The target was an HPt domain-containing protein from an unclassified Streptomyces.

Target sequence: MSASALLELDRQLDSEDAAAVLAAAWDIFGMATKLAHSITFDEGSDELQAMIASQQCSEGQDRLPLPETSRPVTAPPPGPGAAGLAPYVRLLEHVSDALTRLSAGEVADEASARALVEVGELASGAARALSFVRGQ

Starting minibinder sequence: MSDKLLNLMFKALLAFLSGDFDDFFEEYKNVNPELAKFLDQIKEIKDRSKESDEGGVEEAIEEILELMREAYKNQ

The predicted pose of the binder on its target:
Amino acid sequence: MSASALLELDRQLDSEDAAAVLAAAWDIFGMATKLAHSITFDEGSDELQAMIASQQCSEGQDRLPLPETSRPVTAPPPGPGAAGLAPYVRLLEHVSDALTRLSAGEVADEASARALVEVGELASGAARALSFVRGQ
Amino acid sequence: MSDKLLNLMFKALLAFLSGDFDDFFEEYKNVNPELAKFLDQIKEIKDRSKESDEGGVEEAIEEILELMREAYKNQ
């Protein structure tokens, strides 16, 4: 999987089609769960922060509807150090922004809007945890 | 080890840290034999840590992490 796949997911988060945004968020959470698993026990990793990131991504994915058109995306290996995680941190921050945007639009009801805000908070928390895994 | 099993082991450690381990144990003890063995080990560690004065919780966390590192290496 290449950097172009991350760029495509990032672009899909800006879609006017809510289903495309939700599918992209679902794919990103799944990819980030596996990414966090893969680095948890690496030398120098903050294991608890990686586990927190993994769990928040897994829960975010579970709270979103299963997409009909998305395919699981395998994360490319991150580059070295904290800088190598930055694209994934930013992508999760974008998920939070996108879900918050959808929640402020014309959703079916207030419960659905609140659910989107909560999933966005999971994305933001995952981004924060992931940003601490490799120190600075 | 599958990503699903690893994820449940992470959840178990986080439940231990947040004081929710007993509820997690009751919910997941019959889901998977490898998970059940890991949960039994955490329960034993938890019980021992209650009888320790200084550093018991920190040592318990490190013991659980070591179990997870070993399980991860064997996949």

All structures and effects on binding were predicted by computer rather than measured.

## Step 1: L6I, N7D, K11R

The first changes fell in binder helix 1, where L6 lay against target H37, N7 hydrogen-bonded to target Q55, and K11 rested on that same glutamine. The variant came out behind the starting design in the prediction, so the latter remained the parent.

I6 and R11 kept their predecessors' partners, but D7 bonded to target S58 instead, and binder F10 lost touch with Q55. Aspartate lacks asparagine's amide donor, which may have loosened the hold on Q55.

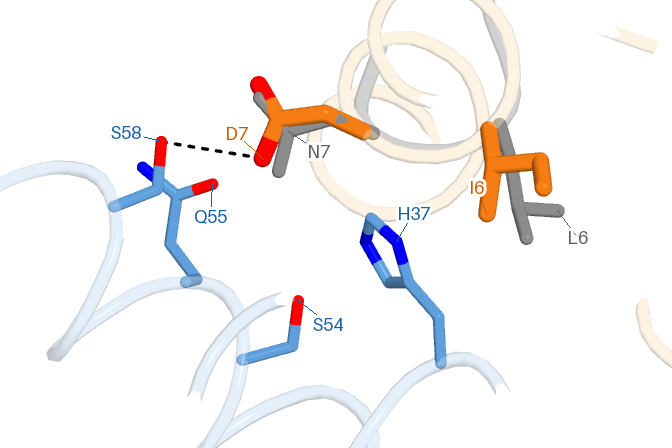
N7D and L6I near target H37, Q55 and S58, with old side chains gray, new ones orange and target residues blue. Each close-up shows one of several predicted models, with close polar atoms joined by dashes; the discussion ignores those that don't recur across predictions.

## Step 2: N7D, E27L, I61V

N7D again altered the partner of target Q55, this time alongside changes at binder E27 and I61, neither of which touched the target steadily. The prediction put this design behind the parent.

It could not be placed on the target with confidence, leaving no contacts to explain the result.

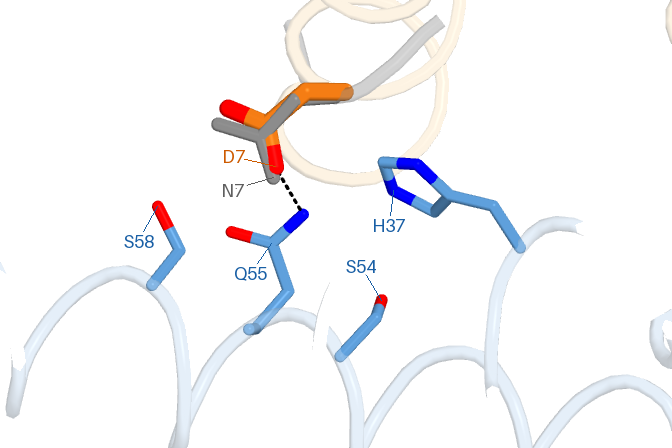
N7D near target H37, S54, Q55 and S58.

## Step 3: L14F, I61V

Binder L14 nestled against target I52 and Q55, while I61 had no regular partner. With both changed, the design fell far behind in the prediction.

No reliable binding arrangement emerged. The larger ring might have crowded the interface, or the smaller valine might have weakened the binder's own packing.

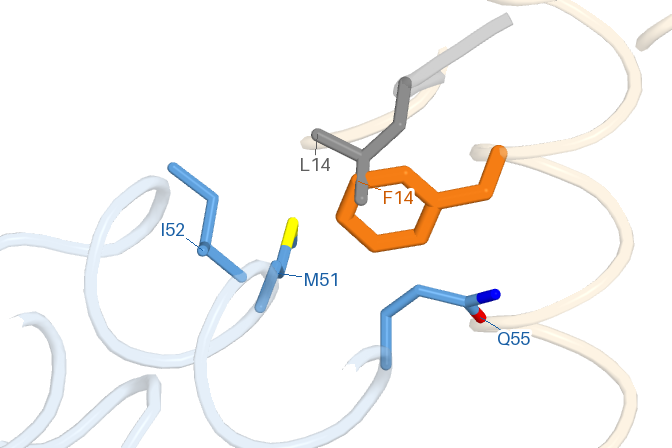
L14F beside target M51, I52 and Q55.

## Step 4: D47E, M68L

Binder D47, in helix 3, made no lasting target contact; M68, in helix 4, sat against target F41 and M51. This pair came out ahead in the prediction and was carried into a new parent.

L68 kept both hydrophobic partners, and the binder's new E47 still had none. In helix 1, D3 gained a hydrogen bond to target H37 and K4 a salt bridge to target D62, while N7 and F10 each gave up a contact with target Q55. Leucine, less flexible than methionine, may have seated the binder differently, though neither change was tested alone.

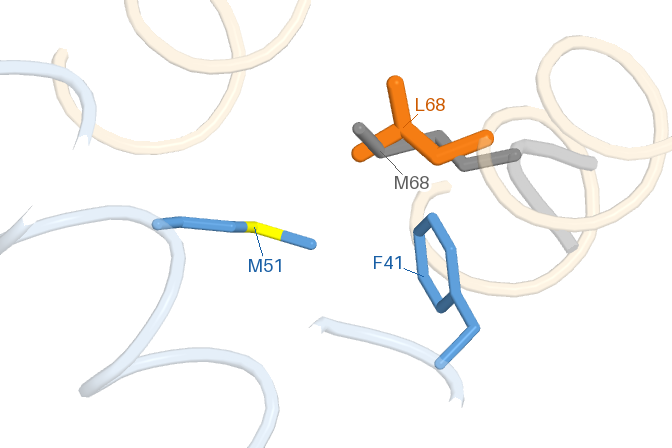
M68L beside target F41 and M51.

## Step 5: F10V, L13Y, L17V

Binder F10 spanned target H37, T40, F41 and M51. L13 touched target L48 and M51, and L17 also met L48. The prediction placed the triple variant ahead, making it the parent.

V10 and Y13 touched only M51, and V17 had no steady partner. Elsewhere, binder L14 reached M51, L65 reached F41 and Y72 hydrogen-bonded to H37, while D3 left H37 and R69 lost its salt bridge to target E47. Neighbors may have compensated for the missing ring, but the contacts did not clearly explain the gain.

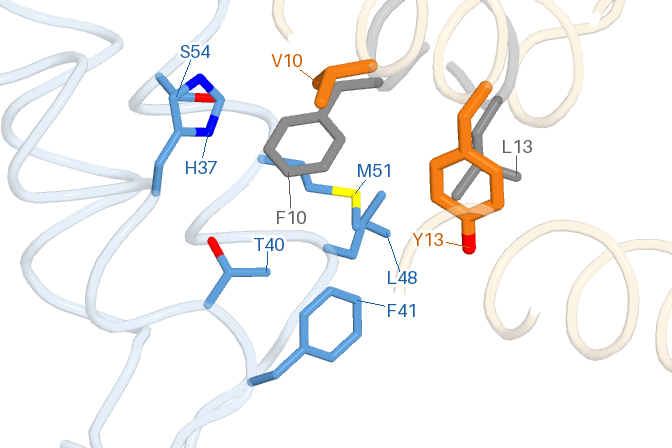
F10V and L13Y near target H37, F41, L48 and M51.

## Step 6: N7D, K11R

By now binder N7 hydrogen-bonded to target H37 and S58, while K11 lay on target Q55 and formed a salt bridge with E59. Changing both left the design far behind in the prediction, and the parent stood.

D7 preserved the hydrogen bonds. R11 stayed on Q55, bonded to S58 and paired with target D62 in place of E59. These plausible contacts did not account for so large a drop.

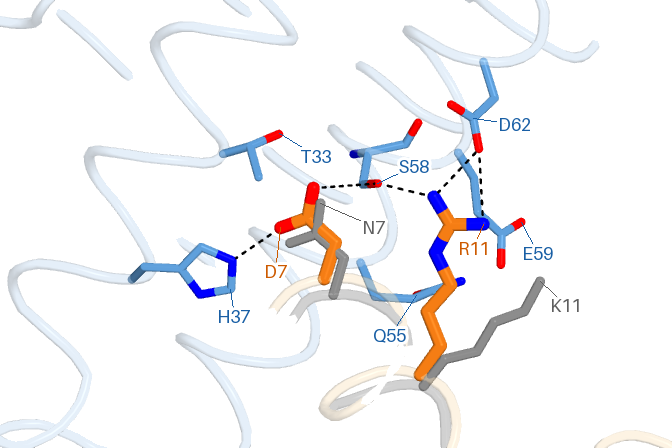
N7D and K11R near target H37, S58, E59 and D62.

## Step 7: K11F, L65E, R69Q, Y72F

Binder K11 paired with target E59. In helix 4, L65, R69 and Y72 all leaned on target F41, with L65 also touching M51 and Y72 bonding to H37. The variant finished far behind in the prediction.

The binder was modelled in a different place, with F11 against target L6, L7, P87 and L91, and E65 against target A83. Losing a salt bridge while putting a charge against a hydrophobic patch probably made the original site less attractive.

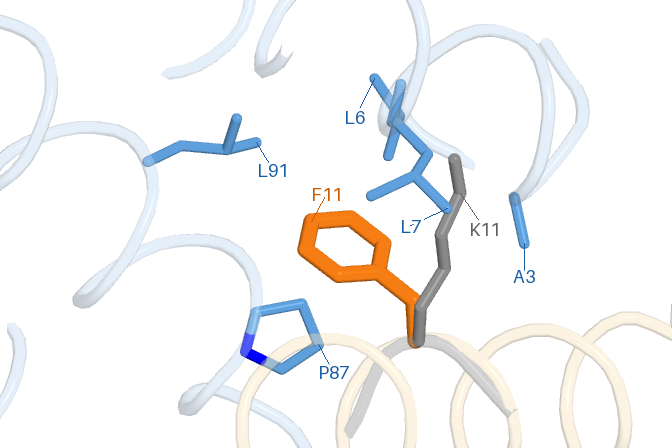
K11F near target L6, L7, P87 and L91, with the old binder laid onto the new pose.

## Step 8: N7D, V10F, K11R, Y13A

Binder N7 bonded to target H37 and S58, K11 paired with target E59, and both V10 and Y13 touched target M51. Together these changes came out ahead in the prediction, and the new parent kept them all.

F10 again covered H37, T40, F41 and M51, while A13 merely grazed M51. D7 held both hydrogen bonds, and R11 bonded to S58 and bridged E59 and D62. Since N7D and K11R alone had fared badly on the same parent, the difference lay in V10F and Y13A, separately or together. The restored ring may have seated helix 1 so that its charged residues could contribute.

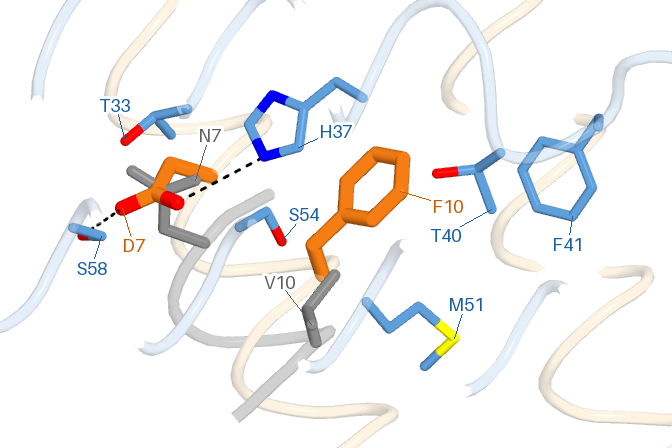
N7D and V10F near target H37, T40, F41, M51 and S58.

## Step 9: D3Y, K4F, V17T, L68A

Binder D3 and K4 formed salt bridges with target K34 and D62, respectively. V17 now touched target L48, and L68 lay on target F41 and M51. The prediction left this variant far behind the parent.

Y3 rested on K34 and H37 without a charge pair, F4 found no stable partner, T17 hardly reached L48, and A68 retained only F41. Lost charge pairing and thinner hydrophobic packing could both have contributed.

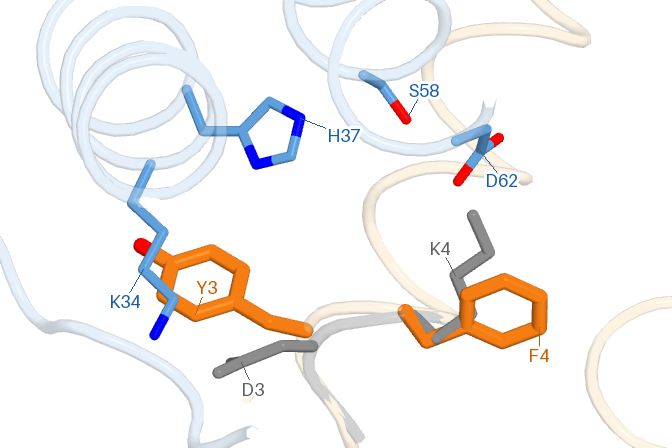
D3Y and K4F near target K34, H37 and D62.

## Step 10: D7N, R11G, L14F, Y72L

Binder D7 bonded to target H37 and S58, and R11 bridged target E59 and D62. L14 touched target M51, I52 and Q55, while Y72 lay on target H37 and S38. The resulting design trailed far behind in the prediction.

F14 kept the leucine's partners, but N7 lost the H37 hydrogen bond and L72 shifted to F41. G11 offered no salt bridges, and binder K4 also let go of D62. Leaving this acidic patch unpaired was a likely cost, as was glycine's poor support for a helix.

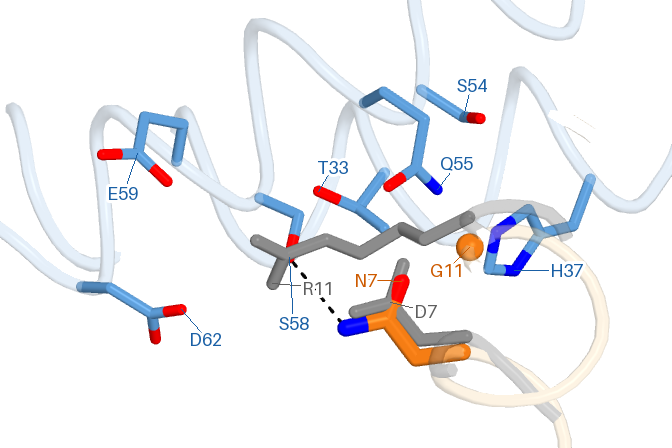
D7N and R11G near target H37, S58, E59 and D62.

## Step 11: D3A, F10Y, Y72E

Binder D3 paired with target K34, F10 covered target H37, T40, F41 and M51, and Y72 met target H37 and S38. This combination came out behind in the prediction.

A3 and E72 only brushed the target. Y10 hydrogen-bonded to the backbone of H37 but lost F41, and binder D7 lost its own bond to H37. The added hydroxyl apparently did not repay the lost packing and charge pairing.

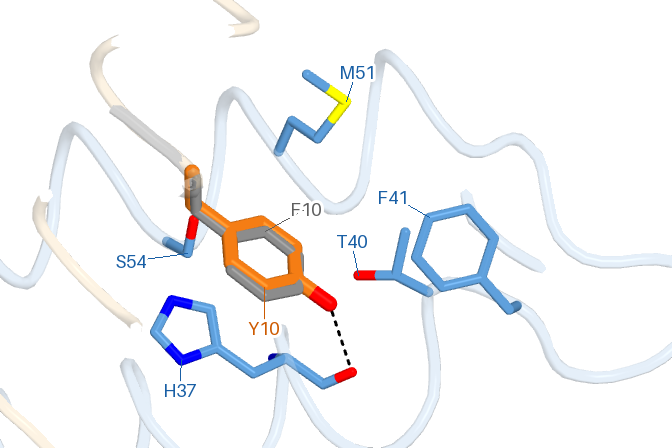
F10Y near target H37, T40, F41 and M51.

## Step 12: L65K, L68Y, R69Q

In binder helix 4, L65 touched target M51, R69 touched target F41, and L68 touched both. Replacing them put the design far behind in the prediction.

The model found no dependable placement. Lysine's charge and tyrosine's bulk may have suited this greasy surface poorly, though R69Q could have shared the blame.

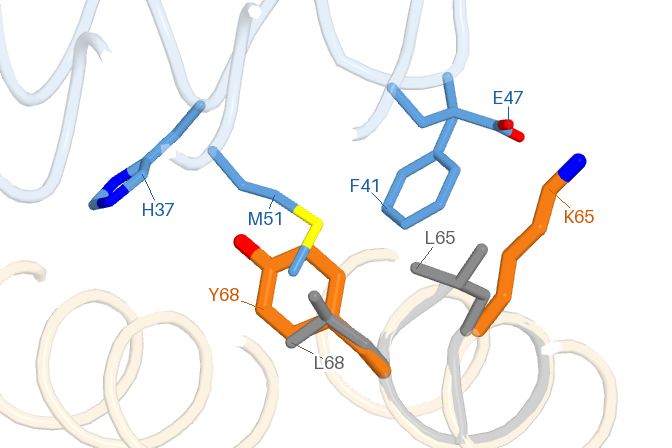
L65K and L68Y near target F41, E47 and M51, with the variant laid onto the earlier design's pose.

## Step 13: F10A, R69Q

Binder F10 lay across target H37, T40, F41 and M51, and R69 also rested on F41. In the prediction, the double variant landed far behind the parent.

Its position on the target was uncertain. Alanine probably left a gap, and both changes may have uncovered F41. Still, valine had served at position 10 amid different neighbors, so the ring was not always required.

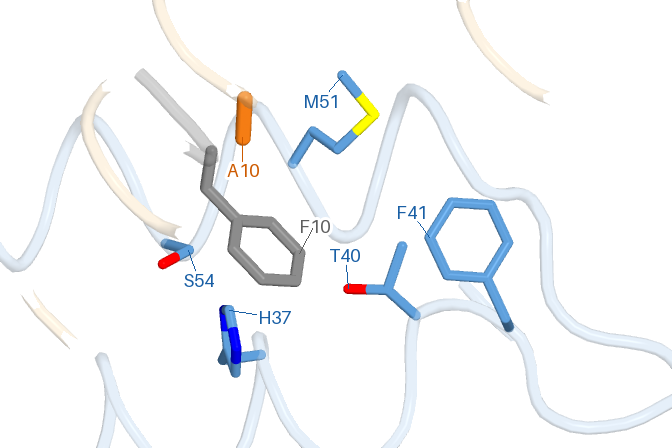
F10A near target H37, T40, F41 and M51.

## Step 14: D7S, F10H, L14M, L68F

Binder D7 bonded to target H37 and S58, while F10, L14 and L68 converged on target M51. These changes sent the design far behind in the prediction.

No trustworthy complex was obtained. Reshaping so much packing at once, with a polar histidine in its midst, may have spoiled the fit.

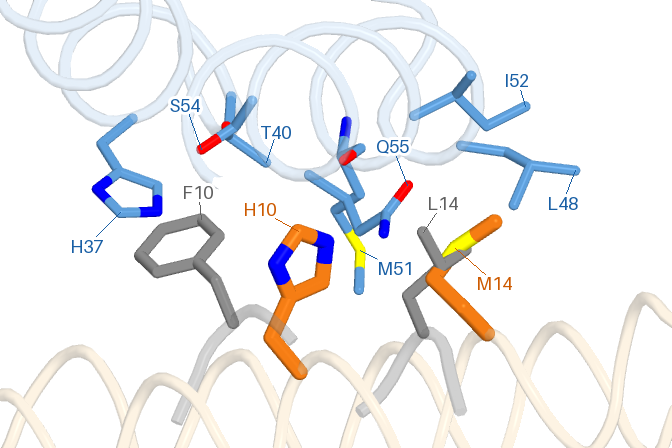
F10H and L14M near target H37, M51, I52 and Q55.

## Step 15: D7N, L35A, I61V

Of these binder residues, only D7 regularly met the target, at H37 and S58. The variant came out far behind in the prediction.

N7 kept the S58 hydrogen bond but lost the one to H37. Binder K4 also parted from target D62, and R11 from S58. A35 and V61 stayed clear of the target, so their smaller side chains may have unsettled the binder's fold. Every design containing I61V had fallen behind, though it always came with other changes.

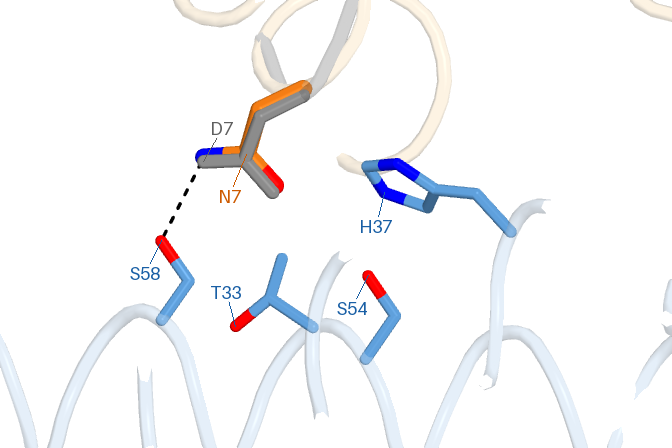
D7N near target T33, H37, S54 and S58.

## Step 16: K4L, D7E, F10M, L14P

Binder K4 paired with target D62, D7 bonded to target H37 and S58, and F10 and L14 flanked target M51. The prediction ranked the changed design far behind.

M10 and P14 kept the earlier partners, but L4 had none and E7 made no hydrogen bonds. Binder D3 and R11 also lost their salt bridges. Proline may have distorted helix 1, pulling its polar groups out of line.

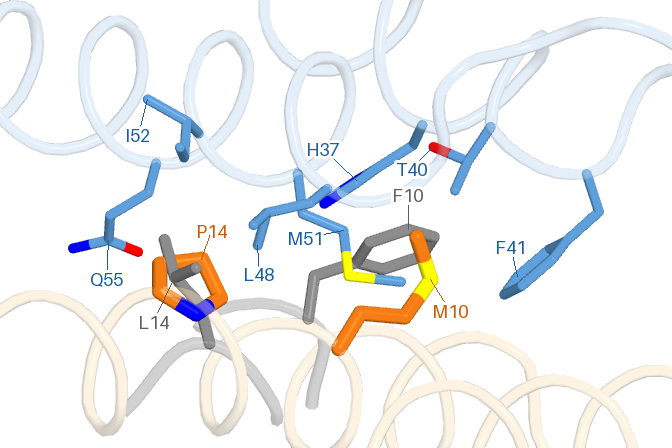
F10M and L14P near target H37, F41, M51, I52 and Q55.

## Step 17: D3S, D7K

Binder D3 paired with target K34, and D7 bonded to target H37 and S58. With both acids replaced, the design ended far behind in the prediction.

S3 had no consistent contact. K7 left H37 and paired with target D62, while binder K4 lost that same partner. The new salt bridge therefore seemed only to displace an existing one, leaving the losses at K34 and H37 uncompensated.

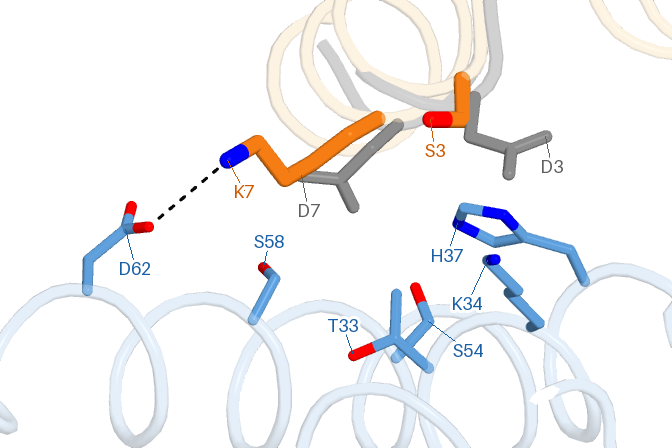
D7K and D3S near target K34, H37, S58 and D62.

## What the predictions favored

The best design overall came from step 8. It carried N7D, K11R, L13A, L17V, D47E and M68L, had a confidently modelled interface, and came out far ahead of the start in the prediction.

Final sequence: MSDKLLDLMFRAALAFVSGDFDDFFEEYKNVNPELAKFLDQIKEIKERSKESDEGGVEEAIEEILELLREAYKNQ

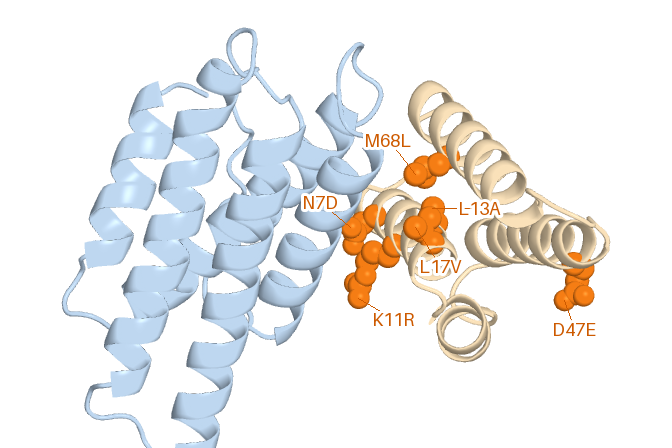
The whole final complex, with the target pale blue, the binder pale orange and side chains that differ from the start as orange spheres.

The predictions favored hydrophobic packing around target F41 and M51, supplied by binder helices 1 and 4. In the best design, this meant phenylalanine at 10, leucines at 14, 65 and 68, and a small residue at 13. At the edges, binder V17 met target L48, R69 lay against F41, and the aromatic Y72 rested on H37 and S38.

Beside that patch, the predictions favored matched polar groups on binder helix 1: an acid at 3 for target K34, aspartate at 7 for H37 and S58, and lysine at 4 and arginine at 11 for the acidic E59 and D62 patch. D7 and R11 came out ahead only when accompanied by F10 and A13.

Because changes came in groups, individual preferences remained inferences. The predictions argued against removing those charge pairs, placing charges at binder position 65, greatly shrinking or enlarging L68, putting glycine or proline in helix 1, and trimming hydrophobic residues such as binder L35 and I61, even though these made no steady contact with the target.